# Designing an antibody Fv against ribosomal protein bS6

The target is small ribosomal subunit protein bS6 from Coprothermobacter: MNRKYELMVIYRAEDDNGYQEGNDWVTEKVQSYQGQVTKLDPWGLRRLAYPIEKRTQAYYSVFQIELPVENLDEFSQDLKVDERILRFMITRGE

The starting Fv, numbered sequentially within each chain, is: VH: EVQLVQSGAEVKKPGASVKVSCKASGYFSPSFIDYWVRQAPGQGLEWIGEIIPAYNSFNFNEKFKSRATLTVDTSTSTAYLELSSLRSEDTAVYYCARLTVRSYWGQGTLVTVSS VL: DIQMTQSPSSLSASVGDRVTITCKASQNVYEGLAWFQQKPGKAPKGLIRSADNLQSGVPSRFSGSGSGTDFTLTISSLQPEDFATYYCQQYYSIPKTFGQGTKVEIK

This is the structural model for those sequences.
Amino acid sequence: MNRKYELMVIYRAEDDNGYQEGNDWVTEKVQSYQGQVTKLDPWGLRRLAYPIEKRTQAYYSVFQIELPVENLDEFSQDLKVDERILRFMITRGE
Amino acid sequence: EVQLVQSGAEVKKPGASVKVSCKASGYFSPSFIDYWVRQAPGQGLEWIGEIIPAYNSFNFNEKFKSRATLTVDTSTSTAYLELSSLRSEDTAVYYCARLTVRSYWGQGTLVTVSS
Amino acid sequence: DIQMTQSPSSLSASVGDRVTITCKASQNVYEGLAWFQQKPGKAPKGLIRSADNLQSGVPSRFSGSGSGTDFTLTISSLQPEDFATYYCQQYYSIPKTFGQGTKVEIK
Repeated sequence: MNRKYELMVIYRAEDDNGYQEGNDWVTEKVQSYQGQVTKLDPWGLRRLAYPIEKRTQAYYSVFQIELPVENLDEFSQDLKVDERILRFMITRGE
Repeated sequence: EVQLVQSGAEVKKPGASVKVSCKASGYFSPSFIDYWVRQAPGQGLEWIGEIIPAYNSFNFNEKFKSRATLTVDTSTSTAYLELSSLRSEDTAVYYCARLTVRSYWGQGTLVTVSS
Repeated sequence: DIQMTQSPSSLSASVGDRVTITCKASQNVYEGLAWFQQKPGKAPKGLIRSADNLQSGVPSRFSGSGSGTDFTLTISSLQPEDFATYYCQQYYSIPKTFGQGTKVEIK
């Protein structure tokens, strides 16, 4: 059963190229779990309200995705362990 | 239904401060009035800044950084913009907004700065 | 700061016309581009985000295209309620910046 989610990702990328590679990786990861990215909202480089790993700024993207509910946990685990990902948040979409 | 309701119009003297509130009602994600713009009379739109606690996002237009303070009270679902050291060129309508898959905007708050 | 330049600054059109508004960024903003509509005395209304993603509740006659530095808003068949001022905004780089606006008037 596919459900809609909003996925916010903060990357460790240091430049626009790394950022775009991160976006591609997340898109491919969603697809590998039988999902799709329906919208990608590239927020670019943003200041962090509080530092993470002593970083004061980082690249952000907000994705609208569809994913089988049974695949969500493994998808989340892949994001948690990947070195590209500084933080992420998944919430139920519309 | 989600609504964003802003505080009423204000008249201020140069050098004063103003605090505009923006209250969200209805079902909506808990941290939520994250986008402030202003529009001087007869002019275009100008971005002031954002604070989105849920996403740890905190950014200002450098023009306002030392004079502008954005806060969110999650217990009351209310966002605030405080602008200090007011000048006549700060006369504008101030809007709060939340832009997700839908566009939610407050009704605007006119701040007039005159001596 | 990234400068956003809209063309034209104003236009006159009739109901049913196809209207095209362009927006040029001074630097690459990828797809971090939004379009807004504003009627006199009203708050702006978001139409499009991420260059081509129509926001919920916006009529399908509105469409966006472009990437990088050149972007277009198209209204395929202008309706009476579409007479308004339109703004583009880049949000890829801080500070977010708006174009100067394009006023669409009845001919």

All structures here are computer models, and their binding effects are predicted rather than measured.

## 1. CDR-H3 and CDR-L1

The first candidate changes VH valine 101 to lysine, VL glutamate 31 to leucine and VL glycine 32 to tyrosine. It is predicted to bind far less strongly than the starting design, which remains the baseline.

Originally, VH Val101 touches target Glu94, while VL Glu31 and, faintly, Gly32 meet target Pro42. The candidate cannot be placed reliably on the target, so its contacts are unknown. A large ring may not fit where glycine sat, but any of the mutations could be responsible.

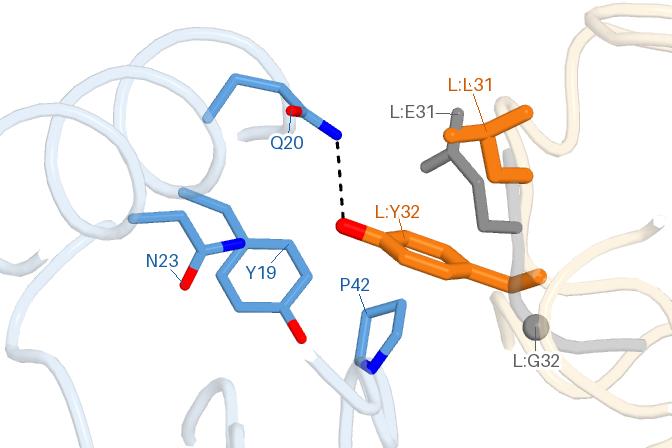
VL glycine 32 to tyrosine and glutamate 31 to leucine near target Tyr19 and Pro42, with old side chains gray, new ones orange and target residues blue. These views use one predicted model apiece and draw its polar contacts as dashes; the description keeps to bonds found in a majority of the models.

## 2. CDR-L3

Changing VL tyrosine 92 to phenylalanine, serine 93 to tyrosine and lysine 96 to glutamine is likely an improvement. This candidate becomes the baseline.

VL Phe92 keeps the ring contacts with target Tyr19, Pro42 and Gly44 and adds a backbone hydrogen bond with Leu45. Its lost hydrogen bond to target Asp16 passes to VL Tyr93, at a previously idle position. Neutral VL Gln96 removes a positive charge beside target Arg46, plausibly relieving repulsion. The individual contributions cannot be separated.

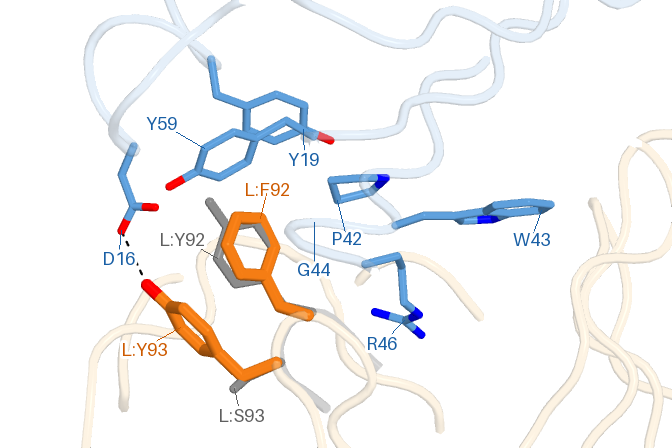
VL tyrosine 92 to phenylalanine and serine 93 to tyrosine near target Asp16, Tyr19 and Pro42.

## 3. CDR-H1 and CDR-L2

The expectation is that VH serine 31 to phenylalanine, with VL asparagine 53 to aspartate, strengthens binding. Both enter the baseline.

VH Ser31 touches Glu6, Met8 and Val62 on the target's sheet. Phenylalanine also reaches Leu7, Met89 and Thr91, covering more of this largely nonpolar patch. VL Asn53 only grazes target Lys39, whereas aspartate forms a salt bridge with it. Either change could account for the gain.

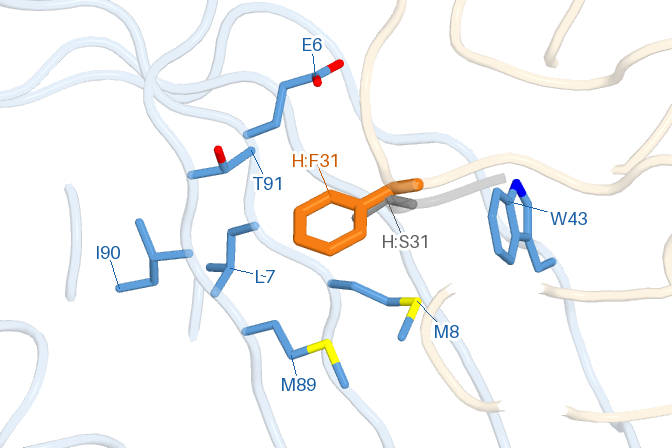
VH serine 31 to phenylalanine near target Glu6, Met8 and Met89.

## 4. CDR-L2 and CDR-L3

When VL serine 50 to lysine and VL tyrosine 91 to arginine are modeled, the complex is destabilized. The baseline stands.

Both original hydroxyls hydrogen-bond to target Asp41. The replacements keep their bonds involving backbone atoms, to target Leu40 and Arg46 respectively, but neither engages Asp41 despite its opposite charge. This aspartate seems to need well-placed donors more than nearby positive charge.

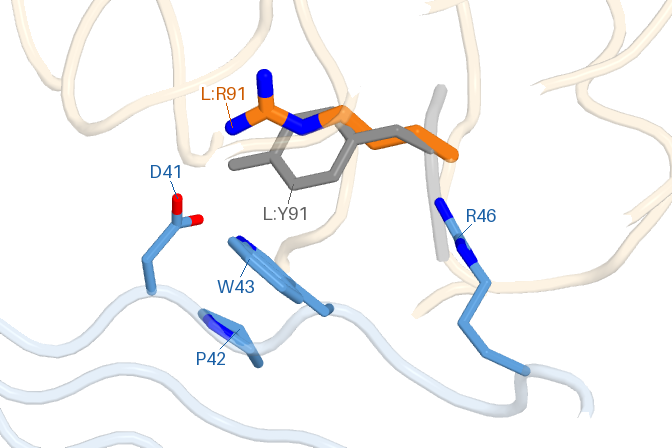
VL tyrosine 91 to arginine near target Asp41, Trp43 and Arg46.

## 5. CDR-H2 and CDR-L3

Binding is next assessed for VH serine 57 to glutamine with VL phenylalanine 92 to isoleucine. The candidate is predicted to bind far less strongly than the baseline and is dropped.

VH Gln57 trades serine's hydrogen bond to the target Arg47 backbone for one to Tyr60, and touches Leu48 and Ala49. VL Ile92 keeps the backbone bond with target Leu45 but loses Tyr19 and Tyr59. Losing these aromatic contacts may matter, though the new contacts leave the size of the decline unexplained.

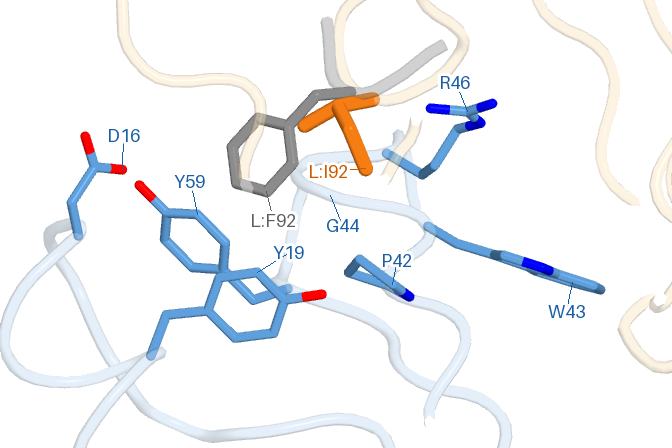
VL phenylalanine 92 to isoleucine near target Tyr19, Pro42 and Tyr59.

## 6. CDR-H1, CDR-L2 and CDR-L3

Combining VH phenylalanine 31 to tyrosine, VL aspartate 53 to threonine and VL isoleucine 94 to leucine is likely a large setback. The baseline is kept.

VH Tyr31 hydrogen-bonds to the target backbone at Met89 and Ile90 but leaves Leu7 and Val62, suggesting that the hydroxyl shifts the ring. VL Thr53 still touches target Lys39 but cannot form a salt bridge. VL Leu94, like isoleucine, rests against target Arg46. The lost charge pair and shifted ring are both plausible costs.

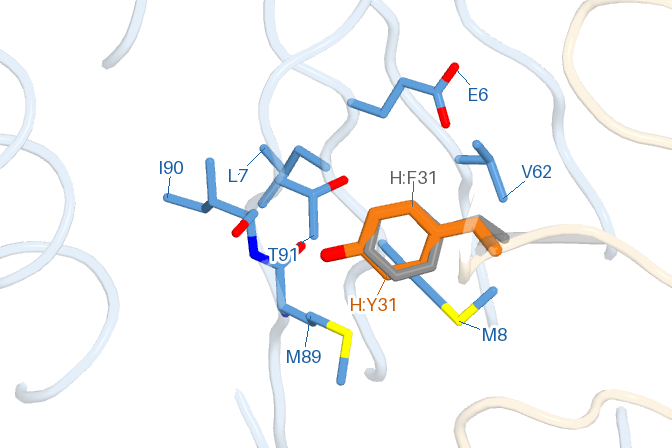
VH phenylalanine 31 to tyrosine near target Val62, Met89 and Ile90.

## 7. CDR-H1 and the VL framework

The prediction is that VH serine 29 to tyrosine, VH isoleucine 33 to threonine and VL arginine 49 to tryptophan together weaken binding sharply. None is retained.

VH Tyr29 loses serine's hydrogen bond to target Glu6, and the smaller, more polar VH Thr33 scarcely reaches target Trp43. In the framework, VL Trp49 lies against target Lys39 and Asp41 but forfeits arginine's salt bridge to Asp41. Each mutation gives something up, so the cost may be shared.

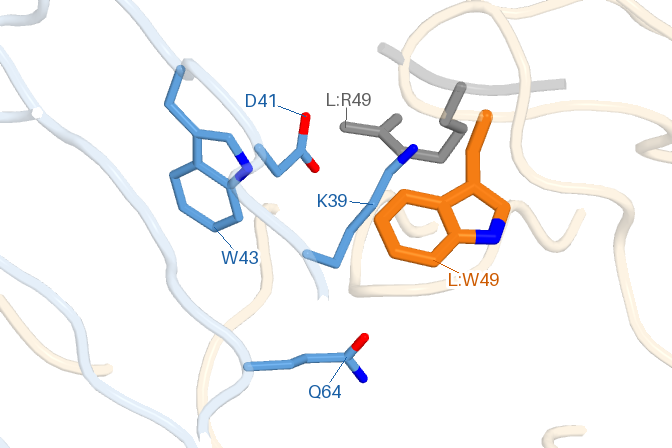
VL arginine 49 to tryptophan near target Lys39 and Asp41.

## 8. CDR-H1 and CDR-H2

When VH phenylalanine 31 to leucine, phenylalanine 32 to isoleucine and serine 57 to tryptophan are modeled, the complex is essentially unaffected. The baseline stays.

VH Leu31 keeps target Met8 and Met89 but loses Leu7 and Val62, and VH position 32 has little contact to lose. VH Trp57 exchanges the bond to the target Arg47 backbone for packing against Arg46 and Tyr60. Gains and losses may cancel.

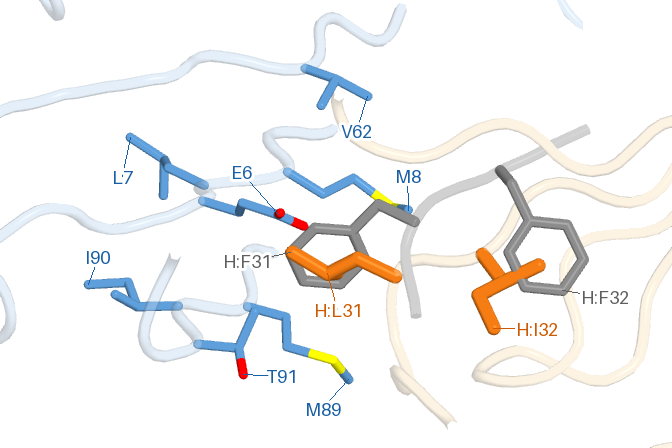
VH phenylalanine 31 to leucine and phenylalanine 32 to isoleucine near target Met8, Val62 and Met89.

## 9. CDR-H1 and CDR-H3

The next candidate carries VH proline 30 to alanine and VH leucine 99 to histidine. It is predicted to bind more strongly than the baseline and replaces it.

VH Ala30 keeps the contact with target Thr91 and adds a backbone hydrogen bond to Glu6, plausibly through the amide hydrogen that proline lacks. VH Leu99 only brushes target Trp43, whereas histidine sits against it and hydrogen-bonds to Asp41. A polar ring appears to suit these aromatic and acidic neighbors, though both mutations may contribute.

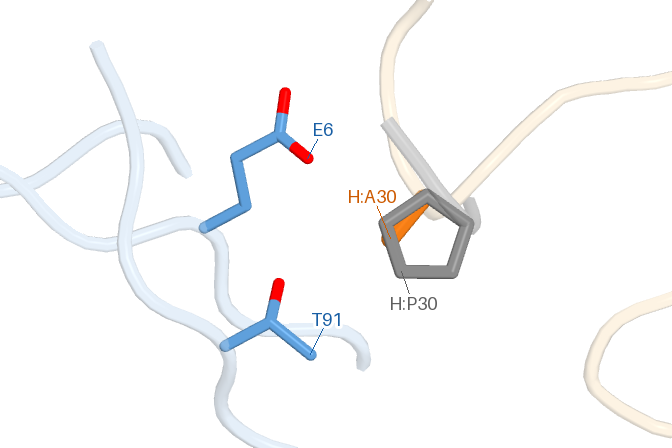
VH proline 30 to alanine near target Glu6 and Thr91.

## 10. CDR-H2 and CDR-H3

Changing VH tyrosine 55 to aspartate and VH valine 101 to leucine is likely a wash. The baseline is unchanged.

VH Tyr55 spans target Met8, Ile10, Leu48, Ala49, Tyr60, Arg87 and Met89. Aspartate keeps only Tyr60, now with a hydrogen bond. VH Ser57 picks up target Leu48 and Ala49, perhaps compensating, while VH position 101 touches target Gln64 with either side chain. A broad footprint need not make a residue indispensable.

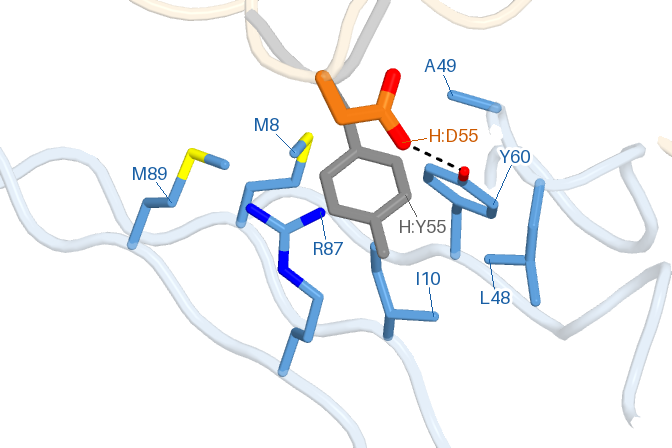
VH tyrosine 55 to aspartate near target Met8, Tyr60 and Arg87.

## 11. CDR-H2 and CDR-L3

VH tyrosine 55 to arginine, with VL tyrosine 91 to histidine, is expected to weaken binding. Neither is carried forward.

VH Arg55 keeps target Met8 and Ile10 but brings positive charge close to Arg87. Since aspartate was tolerated, repulsion is a likelier cost than the missing ring. VL His91 loses the hydrogen bond to target Asp41, as does VL Ser50, echoing candidate 4.

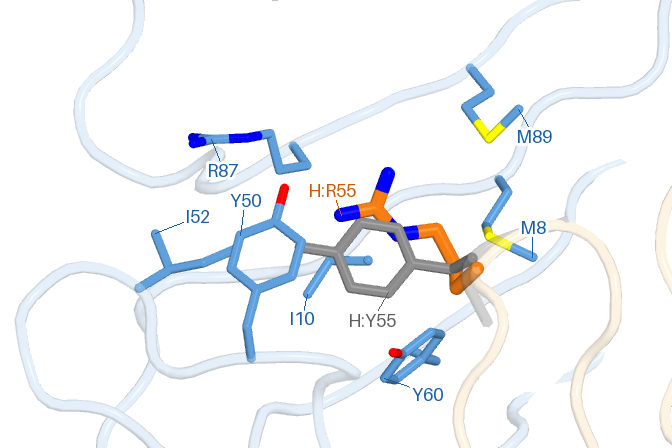
VH tyrosine 55 to arginine near target Met8, Ile10 and Arg87.

## 12. CDR-H2 and CDR-L1

When VH serine 57 to arginine and VL glycine 32 to aspartate are modeled, the complex is severely destabilized. The baseline holds.

No dependable binding geometry emerges. VH Ser57 bonds to the target Arg47 backbone, so arginine here might be repelled by this basic stretch. VL Gly32 lies beside target Pro42, and both candidates that replace it lack a reliable placement. That hints at limited room, although neither changes it alone.

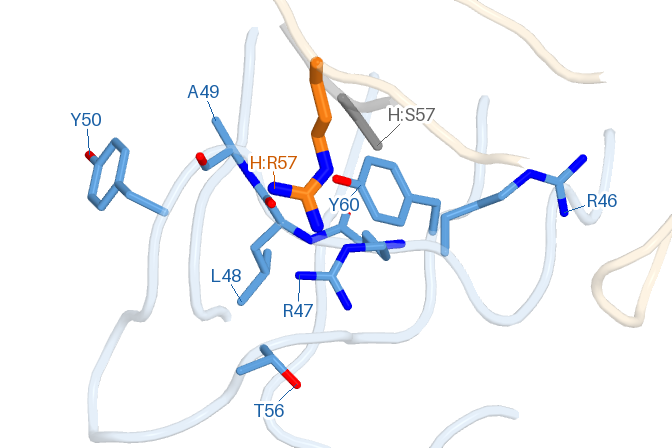
VH serine 57 to arginine, laid onto the baseline's pose, near target Arg46, Arg47 and Tyr60.

## 13. CDR-H1 and CDR-L1

Binding is assessed for VH phenylalanine 31 to valine with VL tyrosine 30 to proline. The candidate is predicted to bind about as strongly as the baseline, which is retained.

VH Val31 holds target Met8, Trp43 and Val62 but loses Glu6, Leu7 and Met89. As with leucine, a smaller nonpolar side chain seems adequate. VL Pro30 gives up tyrosine's contacts with Asp16 and Gln20 on the target's helix, while VL Asn28 gains a possibly offsetting hydrogen bond to Asp16.

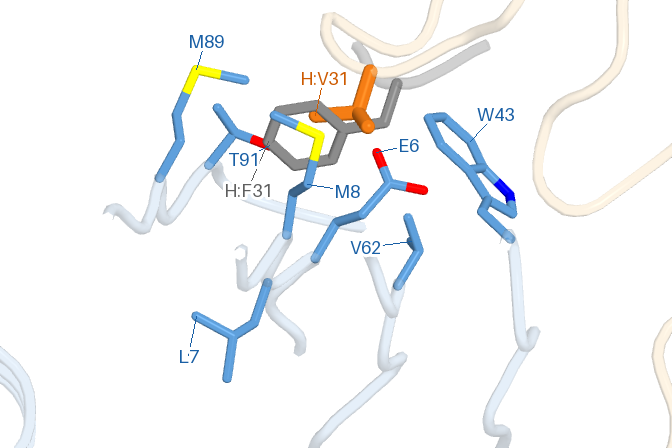
VH phenylalanine 31 to valine near target Met8, Trp43 and Val62.

## 14. CDR-H3 and CDR-L1

Changing VH threonine 100 to glycine and VL tyrosine 30 to isoleucine is likely an improvement. This candidate becomes the baseline.

VH position 100 only skims target Asp41 before and after, and VL Ile30 keeps target Gln20 but loses Asp16. These contacts do not explain the gain. It may be indirect, since VL Arg49 now hydrogen-bonds to target Gln64 and VL Tyr91 meets target Trp43.

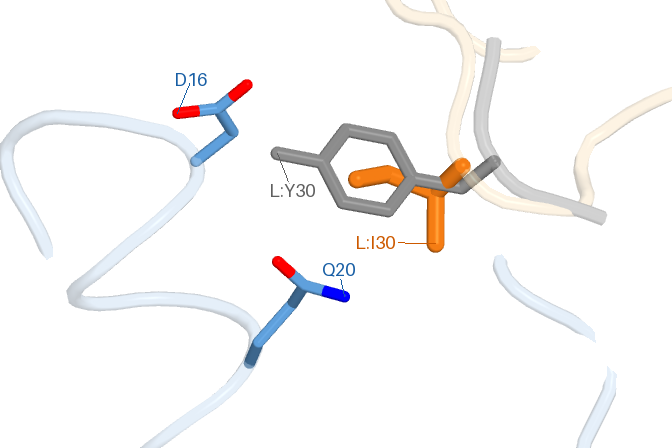
VL tyrosine 30 to isoleucine near target Asp16 and Gln20.

## 15. CDR-H3 and CDR-L3

The expectation is that VH glycine 100 to serine, with VL isoleucine 94 to valine, leaves binding about unchanged. The baseline stays.

VH Ser100, like glycine, hardly engages target Asp41, and VL Val94 preserves the contact with target Arg46. VL Tyr91 loses target Trp43 without evident cost, so that contact alone probably does not explain the previous gain.

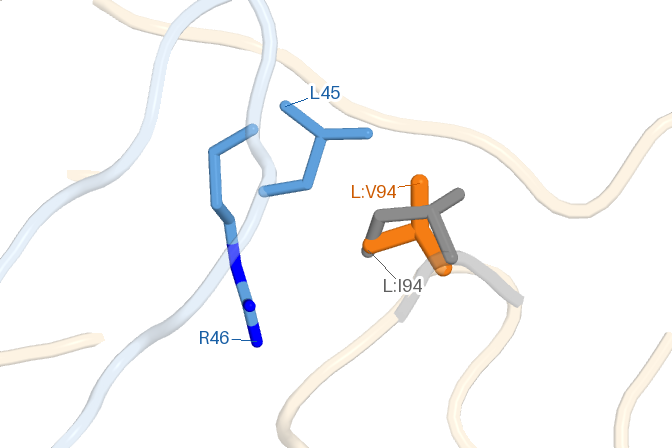
VL isoleucine 94 to valine near target Leu45 and Arg46.

## 16. CDR-L1 and CDR-L3

When VL glutamate 31 to proline and VL phenylalanine 92 to threonine are modeled, the complex is about as stable as before. The baseline is kept.

VL Thr92 retains only the backbone bond with target Leu45. VL Pro31, replacing a glutamate that just grazed target Pro42, now covers both Pro42 and Tyr19. It may stand in for the lost ring, a compensation that candidate 5 lacked.

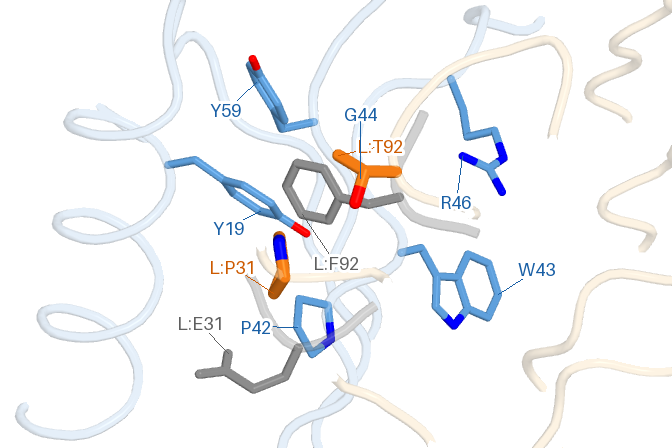
VL phenylalanine 92 to threonine and glutamate 31 to proline near target Tyr19 and Pro42.

## What the predictions favor

The best design is candidate 14, which incorporates the mutations of candidates 2, 3 and 9. It has a confidently modeled interface and is predicted to bind far more strongly than the start.

Its sequence is: VH: EVQLVQSGAEVKKPGASVKVSCKASGYFSAFFIDYWVRQAPGQGLEWIGEIIPAYNSFNFNEKFKSRATLTVDTSTSTAYLELSSLRSEDTAVYYCARHGVRSYWGQGTLVTVSS VL: DIQMTQSPSSLSASVGDRVTITCKASQNVIEGLAWFQQKPGKAPKGLIRSADDLQSGVPSRFSGSGSGTDFTLTISSLQPEDFATYYCQQYFYIPQTFGQGTKVEIK

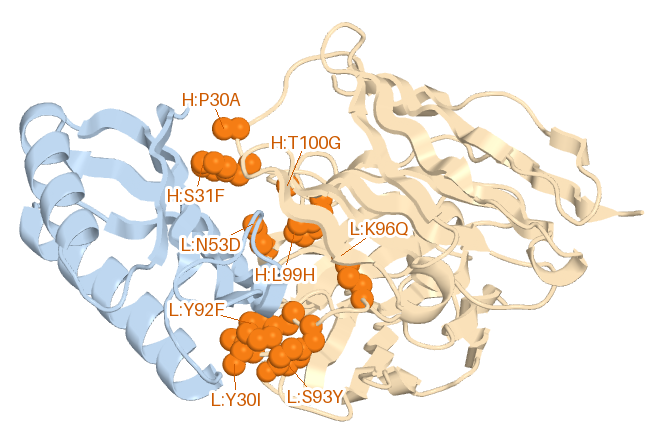
The final complex, with the target pale blue, the Fv pale orange and side chains that differ from the start as orange spheres.

The interface centers on the target's strand from Lys39 to Arg47. The predictions favor surrounding target Asp41 with VL Arg49 and well-placed hydrogen-bonding groups from VL Ser50, VL Tyr91 and VH His99. They also favor acids opposite the target's bases: VL Asp53 at Lys39 and VH Glu50 at Arg46, with a neutral residue at VL 96.

Nonpolar cover is favored over target Met8 and Val62 from VH 31, where phenylalanine, leucine and valine all appear workable, and over Trp43 from VH Ile33. Target Tyr19 and Pro42 suit VL Phe92, or perhaps proline at VL 31. Alanine at VH 30 leaves its backbone free to bond with target Glu6.

Because every candidate combines mutations, the cautions are inferences. The predictions argue against replacing VL Gly32 or Tyr91, putting tyrosine at VH 31, giving up the salt bridges, and placing positive charge near target Arg46, Arg47 or Arg87.